Substitutions in a minibinder against a PTS transporter subunit IIA

The target was the lactose/cellobiose PTS transporter subunit IIA from Enterococcus.

Target sequence: MNQEQLEAVMGLIIHSGNAKSDAMEAISAAKNSDFKQAKERMKSAEAAIVEAHHAQTTMLTNEAQGIAAEITLLTIHSQDHLMTAIAFCDLAKEIIAIHQRIE

Starting binder sequence: SNLSLEEQAKIAKETFFNIFKEIAKLQKKAEESDDDEEKAELVAIIIILLMQADQVAATINFLQRQIRQ

Here is the predicted structure of the unmutated complex.
Amino acid sequence: MNQEQLEAVMGLIIHSGNAKSDAMEAISAAKNSDFKQAKERMKSAEAAIVEAHHAQTTMLTNEAQGIAAEITLLTIHSQDHLMTAIAFCDLAKEIIAIHQRIE
Amino acid sequence: SNLSLEEQAKIAKETFFNIFKEIAKLQKKAEESDDDEEKAELVAIIIILLMQADQVAATINFLQRQIRQ
Repeated sequence: MNQEQLEAVMGLIIHSGNAKSDAMEAISAAKNSDFKQAKERMKSAEAAIVEAHHAQTTMLTNEAQGIAAEITLLTIHSQDHLMTAIAFCDLAKEIIAIHQRIE
Repeated sequence: SNLSLEEQAKIAKETFFNIFKEIAKLQKKAEESDDDEEKAELVAIIIILLMQADQVAATINFLQRQIRQ
């Protein structure tokens, strides 16, 4: 694994973690009826997902151009972080929407 | 003397990077090995290191949030 691939794996993990953290804060804000902060935190979570996607897009673009990236446990593990973060953010939006309807 | 939040985050990021460098080194060693038992032992170590990297990543996420506050 070269330096660029290593940085992509690390970026996927870190930015996905930031997205989950921001989404948790958005849920917490919604539970306290602070829907302005909930919305701001969700925007931050979505921005972190975009940053994680940059690393994924780089790997997919290289593969499409015939520059074979080594598929390893590391690359699979980093994608798991991204996929779970995306699912978490989608659920966080639903939880916030529920709180808006009952408050 | 206590380290600042920024210094703690820097150390955590360096630790995270160094864990992945070690994993990459062990992956290369496992690929070059002709001994199935050695390969299995190296994979076991890599899995432990990956779990440690996840813990360090969580620490980085926490520190970055504390710095933002």

All structures and binding outcomes described here were computed, and none was measured.

1. The first round, A30V, left predicted binding about the same. Neither alanine nor valine at this site in the binder's first helix made lasting contact with the target. Elsewhere, binder Arg65 lost a salt bridge to target Asp22 but also moved clear of the like-charged target Arg41. The starting sequence remained the working design.

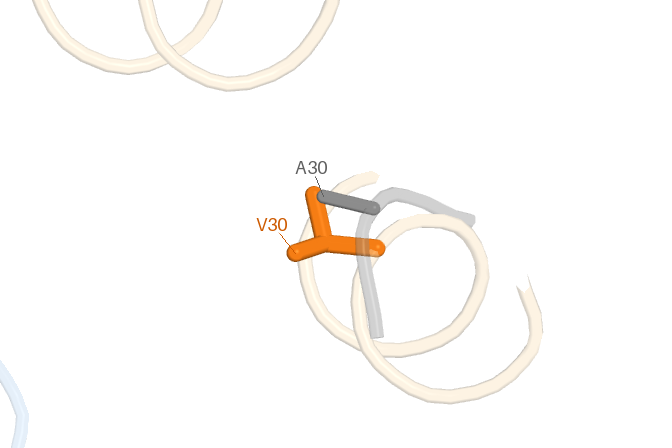
Close-up of A30V, with the old side chain gray and the new one orange; target residues, blue in these views, are too distant to appear. Only one of the repeated predictions is pictured each time, with dashes for its possible hydrogen bonds; the discussion ignores those that don't recur across predictions.

2. F17M+F20L+E31K was favored by the calculation and became the working design. Binder Phe17 had rested against target Gln3 and Met10, whereas methionine lay along Leu6, Glu7 and Met10. Binder Leu20 kept the former ring's contacts with target Val9, Met10 and Leu74, giving up Leu6 and Ile13. Binder Lys31 only grazed target Glu70, but removed a close pairing of negative charges. Relieved repulsion and a better nonpolar fit were both plausible, and no single substitution could be credited.

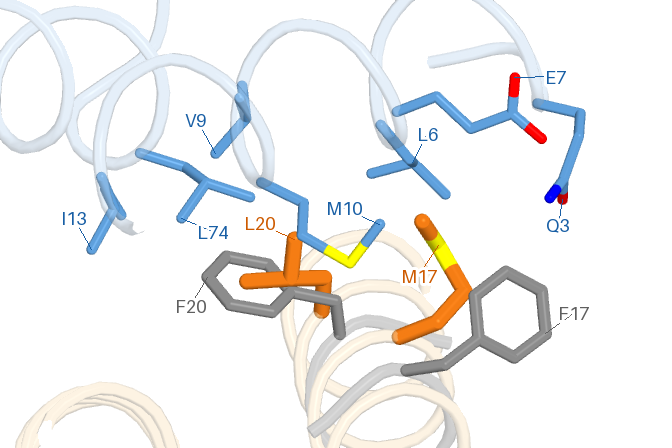
F17M and F20L beside target residues including Leu6, Val9, Met10 and Leu74.

3. With D54E, the modelled interaction got weaker. Asp54, in the binder's second helix, had hydrogen-bonded to target His77 and His81 while sitting against His77. The variant could not be placed reliably on the target, so its contacts offered no explanation, and aspartate was retained.

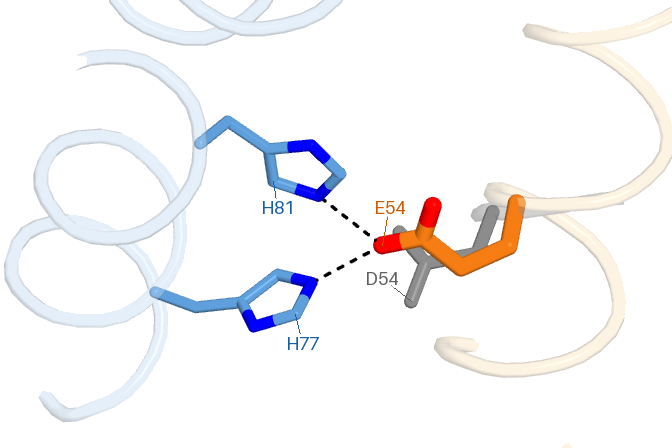
D54E with target His77 and His81.

4. M17T+K21Y was predicted to bind worse and was set aside. Binder Met17 had covered target Leu6, Glu7 and Met10, and binder Lys21 had leaned on Leu6. A short threonine and a bulky tyrosine may have suited this surface poorly, but the modelled arrangement was too uncertain to show it.

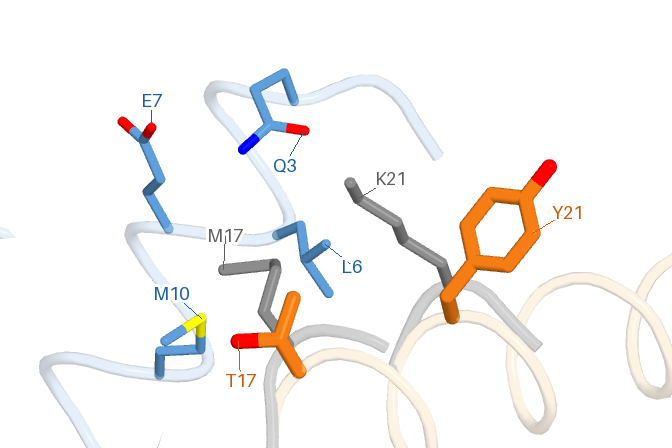
M17T and K21Y near target Gln3, Leu6, Glu7 and Met10.

5. F62E strengthened the modelled interaction and was carried forward. Neither residue at binder position 62 consistently touched the target, and binder Arg68 lost a salt bridge to target Glu25. The contacts therefore did not account for the gain.

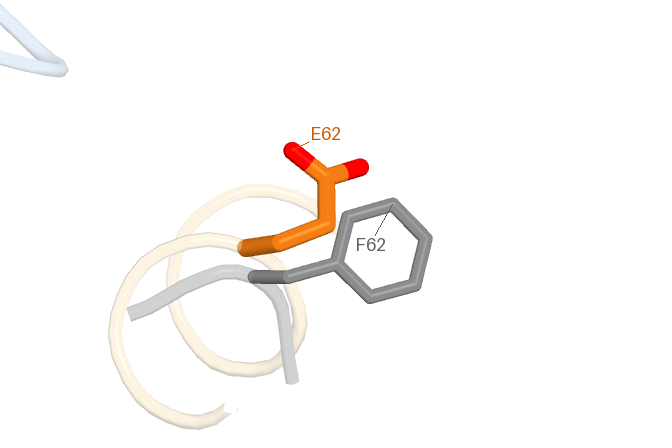
F62E, with no target residue near enough to be drawn.

6. D54E, now made in the updated working design, was disfavored and discarded. Glutamate preserved the hydrogen bonds to target His77 and His81 but no longer nestled against His77. Binder Ile23 also lost target Leu74, and binder Leu50 lost target Leu73 and His77. The extra methylene group may have kept the hydrogen bonds at the cost of holding neighboring surfaces apart.

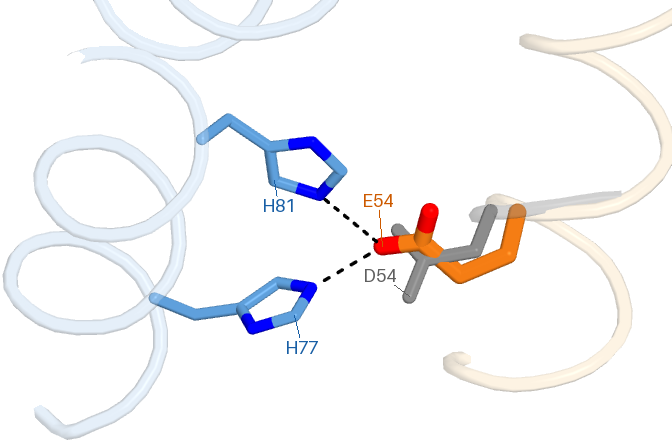
D54E alongside target His77 and His81.

7. F16M was predicted to bind better and entered the working design. Binder Phe16 had contacted target Met10 and Ile13, and methionine kept these while also reaching Ile14. A flexible, unbranched side chain probably followed this nonpolar stretch of helix more closely than a rigid ring.

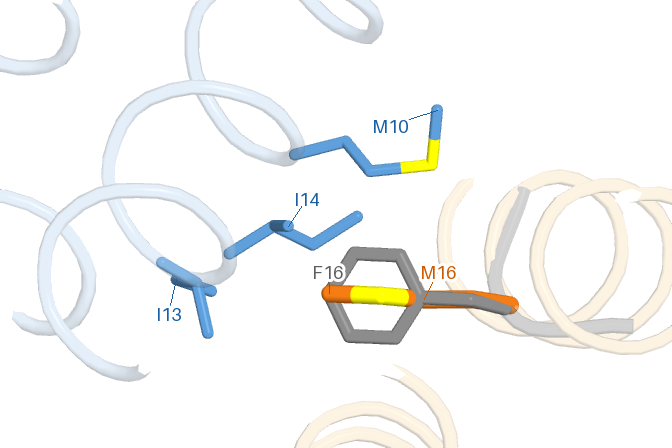
F16M against target Met10, Ile13 and Ile14.

8. The calculation strongly disfavored Q27T+I60V+N61T, which was dropped. Binder Gln27 had brushed target Thr72, Leu73 and Leu74, and threonine lost even that contact. Binder Val60 still met target Ile14, as isoleucine had. Binder Thr61 lay against target Ile14, Gly17 and Asn18, but lacked asparagine's hydrogen bonds to the Ile14 backbone and to Asn18. Their loss was a likely contributor, although the substitutions were not separated.

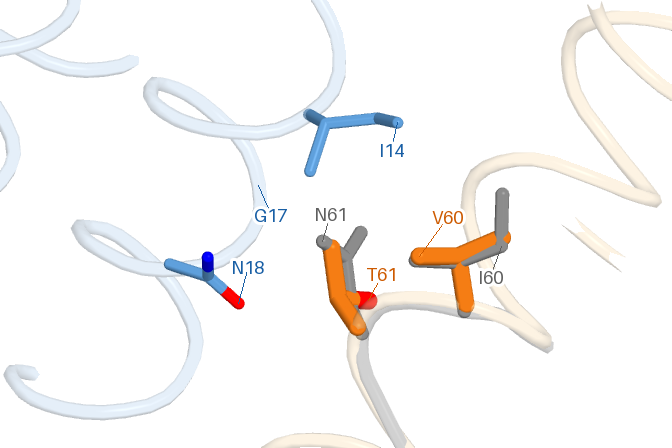
I60V and N61T facing target Ile14, Gly17 and Asn18.

9. M16F+D54S made the modelled interaction much weaker and was not kept. It replaced both the binder methionine spanning target Met10, Ile13 and Ile14 and the aspartate bonded to target His77 and His81. No dependable complex emerged, so the new contacts could not be interpreted.

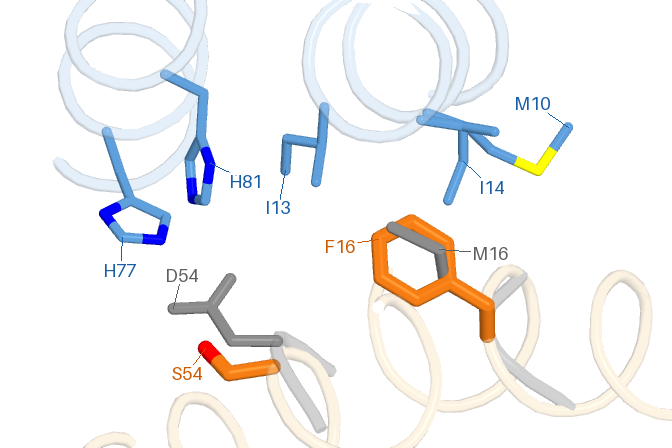
M16F and D54S with target Met10, Ile13, Ile14, His77 and His81.

10. N61Q was predicted to bind far worse, and asparagine stayed. Glutamine still lay over target Gly17, but its backbone hydrogen bond shifted from target Ile14 to Ile13, and the bond to target Asn18 disappeared. Binder Arg65 also stopped resting against target Glu25. Since the amide group was unchanged, the result suggested that this site needed it at asparagine's exact reach.

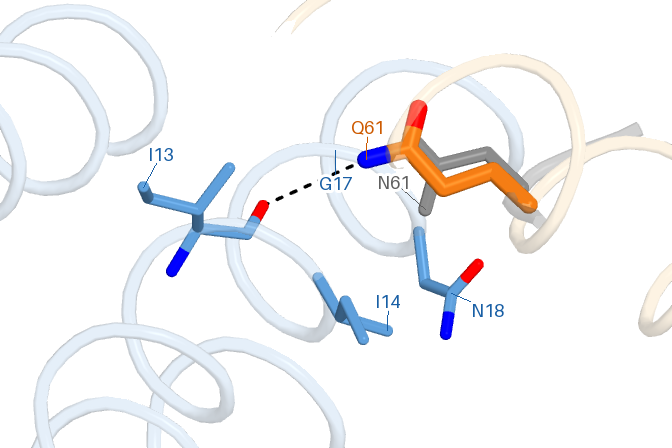
N61Q near target Ile13, Ile14, Gly17 and Asn18.

11. The calculation favored N18G+M51G, and both glycines joined the working design. Neither the binder's Asn18 nor its Met51 had engaged the target persistently, nor did their replacements. The contacts left the gain unexplained, and since glycine usually destabilizes helices, it offered no general rule.

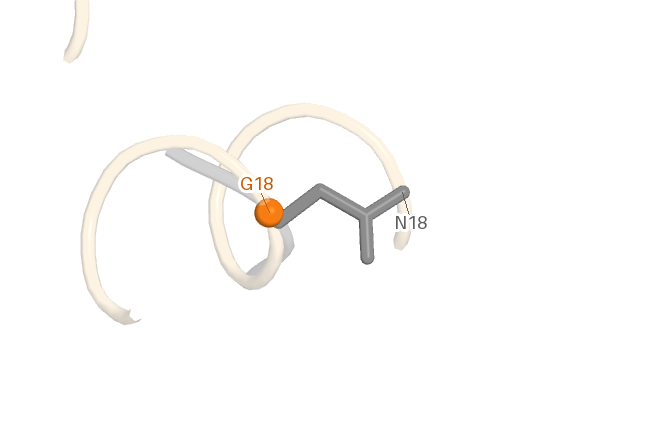
The binder substitution N18G, with no target residue in drawing range.

12. For M16F+Q27T, the modelled interaction was much weaker, and the pair was rejected. Binder Phe16 touched target Met10 and Ile13 but lost methionine's contact with Ile14, mirroring round 7. Binder Thr27 lost the hydrogen bond that glutamine now made to target Thr72. Either loss could have contributed.

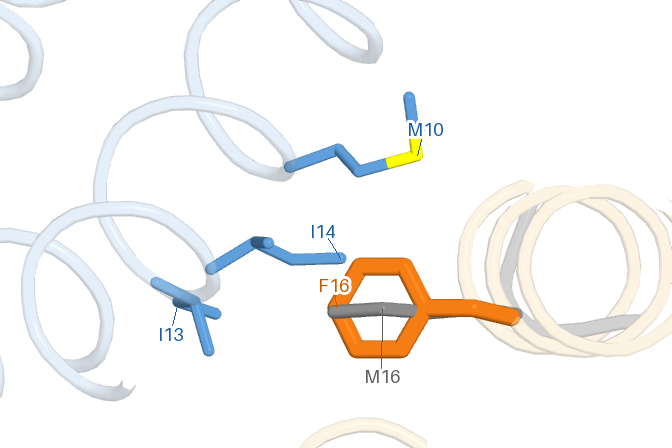
M16F beside target Met10, Ile13 and Ile14.

13. A24K+L50K was heavily disfavored by the calculation and went no further. Binder Ala24 had only skimmed target Met1 and Leu6, whereas lysine lay against Met1 and hydrogen-bonded to its backbone. Binder Lys50 contacted target His77, as leucine had. The contacts did not explain so large a decline, though placing a charge at a previously nonpolar interface position may have been costly.

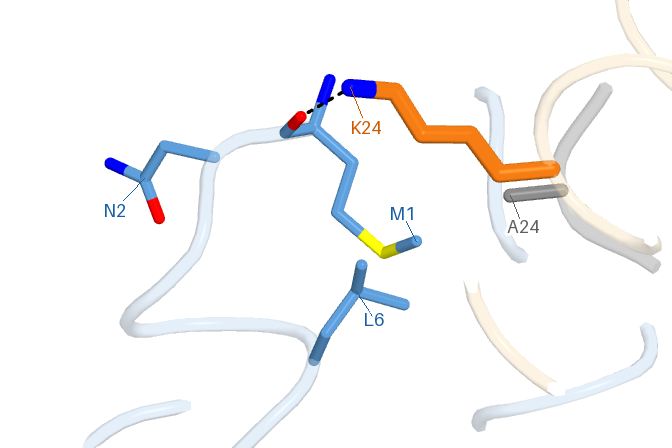
A24K near target Met1, Asn2 and Leu6.

14. V43T+A58E was predicted to bind better and became the working design. Binder Thr43 lightly touched target Leu73, which valine had not, and binder Ile46 gained contact with the same leucine. Binder position 58 stayed clear of the target before and after. Closer seating around Leu73 may have helped, but neither substitution was tested alone.

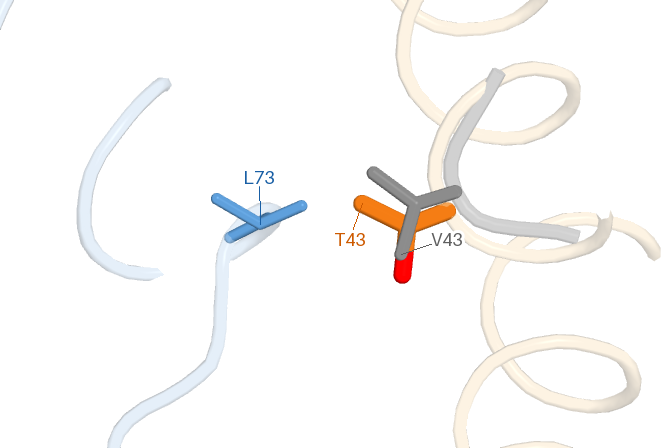
V43T with target Leu73.

15. The modelled interaction weakened with D54N, so aspartate was again retained. Asparagine hydrogen-bonded to target His77 and His81 but lost the close fit against His77. Glutamate had kept the charge and asparagine roughly the size, yet both were disfavored, suggesting that the histidines were best served by a side chain both short and acidic.

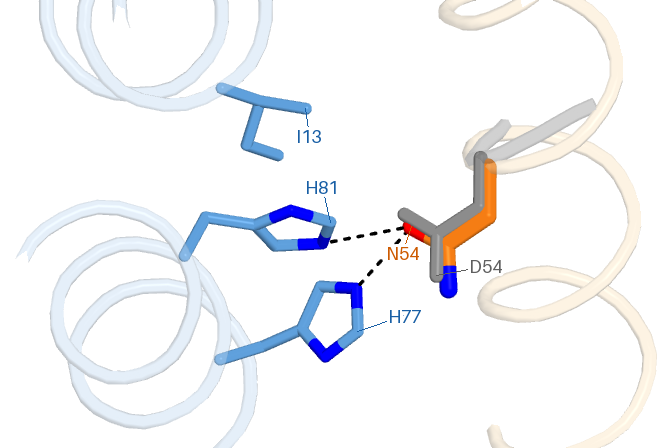
D54N among target Ile13, His77 and His81.

16. Q27T+D35S was predicted to bind about as well as the working design, which stayed unchanged. Binder Gln27 had by now been touching target Thr72 and hydrogen-bonding to the backbone of Leu73 and Leu74, and threonine kept only the Thr72 contact. Binder position 35, in a loop, lay away from the target with either residue. Those hydrogen bonds thus appeared dispensable here, which cautioned against blaming Q27T for rounds 8 and 12.

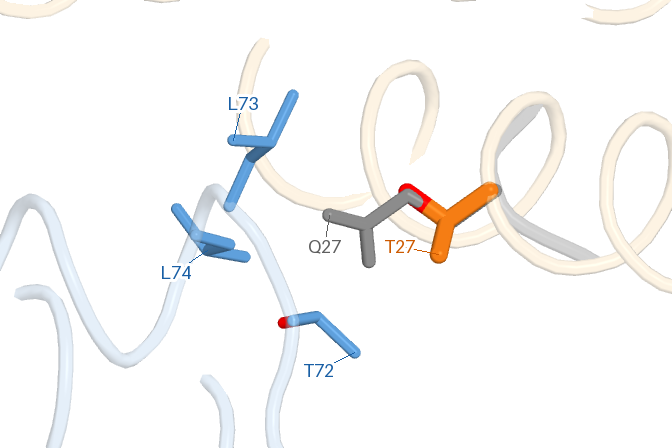
Q27T next to target Thr72, Leu73 and Leu74.

17. Predicted binding was far worse for I46E+D54A, which was discarded. Binder Ile46 had rested against target Leu73, which glutamate scarcely reached. Binder Ala54 could form no side-chain hydrogen bonds to the target histidines and only grazed His81. Binder Gln27 also lost its bonds to the target backbone. Nonpolar and polar contacts were lost together, so their shares in the decline were unknown.

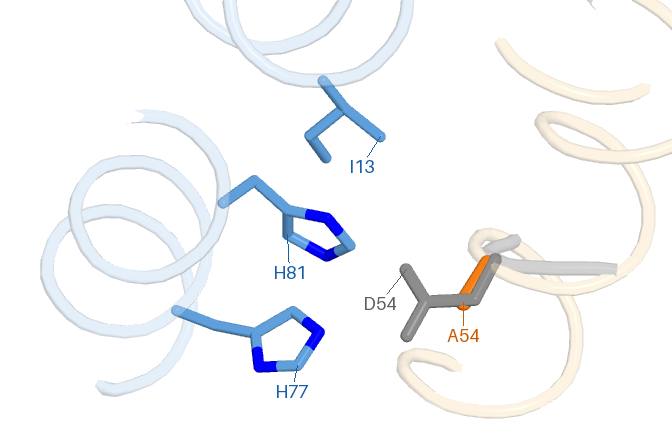
D54A with target Ile13, His77 and His81.

18. I47M made little difference to the modelled interaction and was not adopted. Neither side chain at binder position 47 held a contact with the target, although binder Leu50 lost touch with target Leu74.

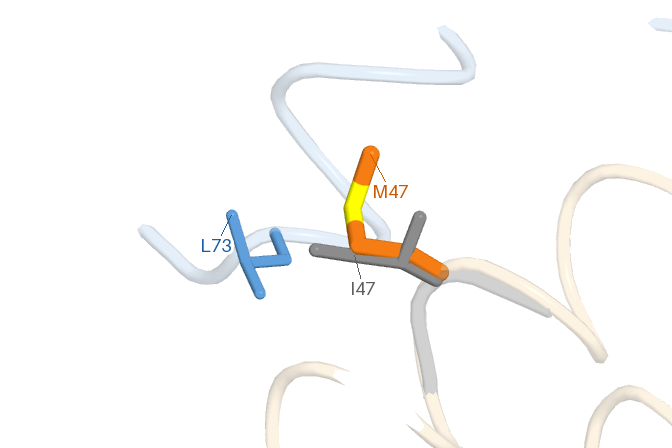
I47M in the vicinity of target Leu73.

The best design overall was that of round 14, which carried F16M+F17M+N18G+F20L+E31K+V43T+M51G+A58E+F62E. It was predicted to bind far better than the starting design, and its interface was modelled with confidence.

Final binder sequence: SNLSLEEQAKIAKETMMGILKEIAKLQKKAKESDDDEEKAELTAIIIILLGQADQVAETINELQRQIRQ

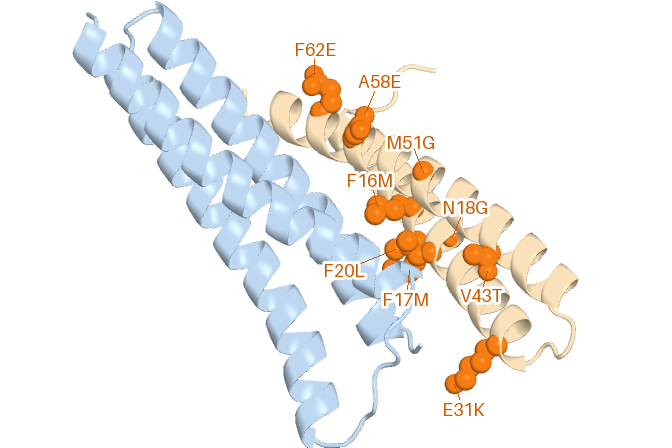
The final complex, with the target pale blue, the binder pale orange and the side chains that differ from the start as orange spheres.

Against the target's nonpolar surface of Leu6, Val9, Met10, Ile13 and Ile14, the predictions favored flexible or aliphatic binder side chains: Met16, Met17 and Leu20, accompanied by Ile60. Only methionine at position 16 was shown individually to be preferred over phenylalanine. Binder Ile23, Ile46 and Leu50 covered target Leu73 and Leu74, and variants that put a charge at 46 or 50 were strongly disfavored, though each carried another substitution. At the edge, binder Lys31 formed a salt bridge with target Glu70, and binder Arg65 and Arg68 paired with target Glu25 and Asp22, respectively.

The clearest predicted preferences were for two short polar binder residues: Asp54, bonded to target His77 and His81, and Asn61, bonded to target Asn18 and the Ile14 backbone. Every variant that altered either was disfavored, whereas binder Gln27 appeared more tolerant. The predictions thus favored keeping the nonpolar contacts uncharged and avoiding even conservative changes at binder positions 54 and 61.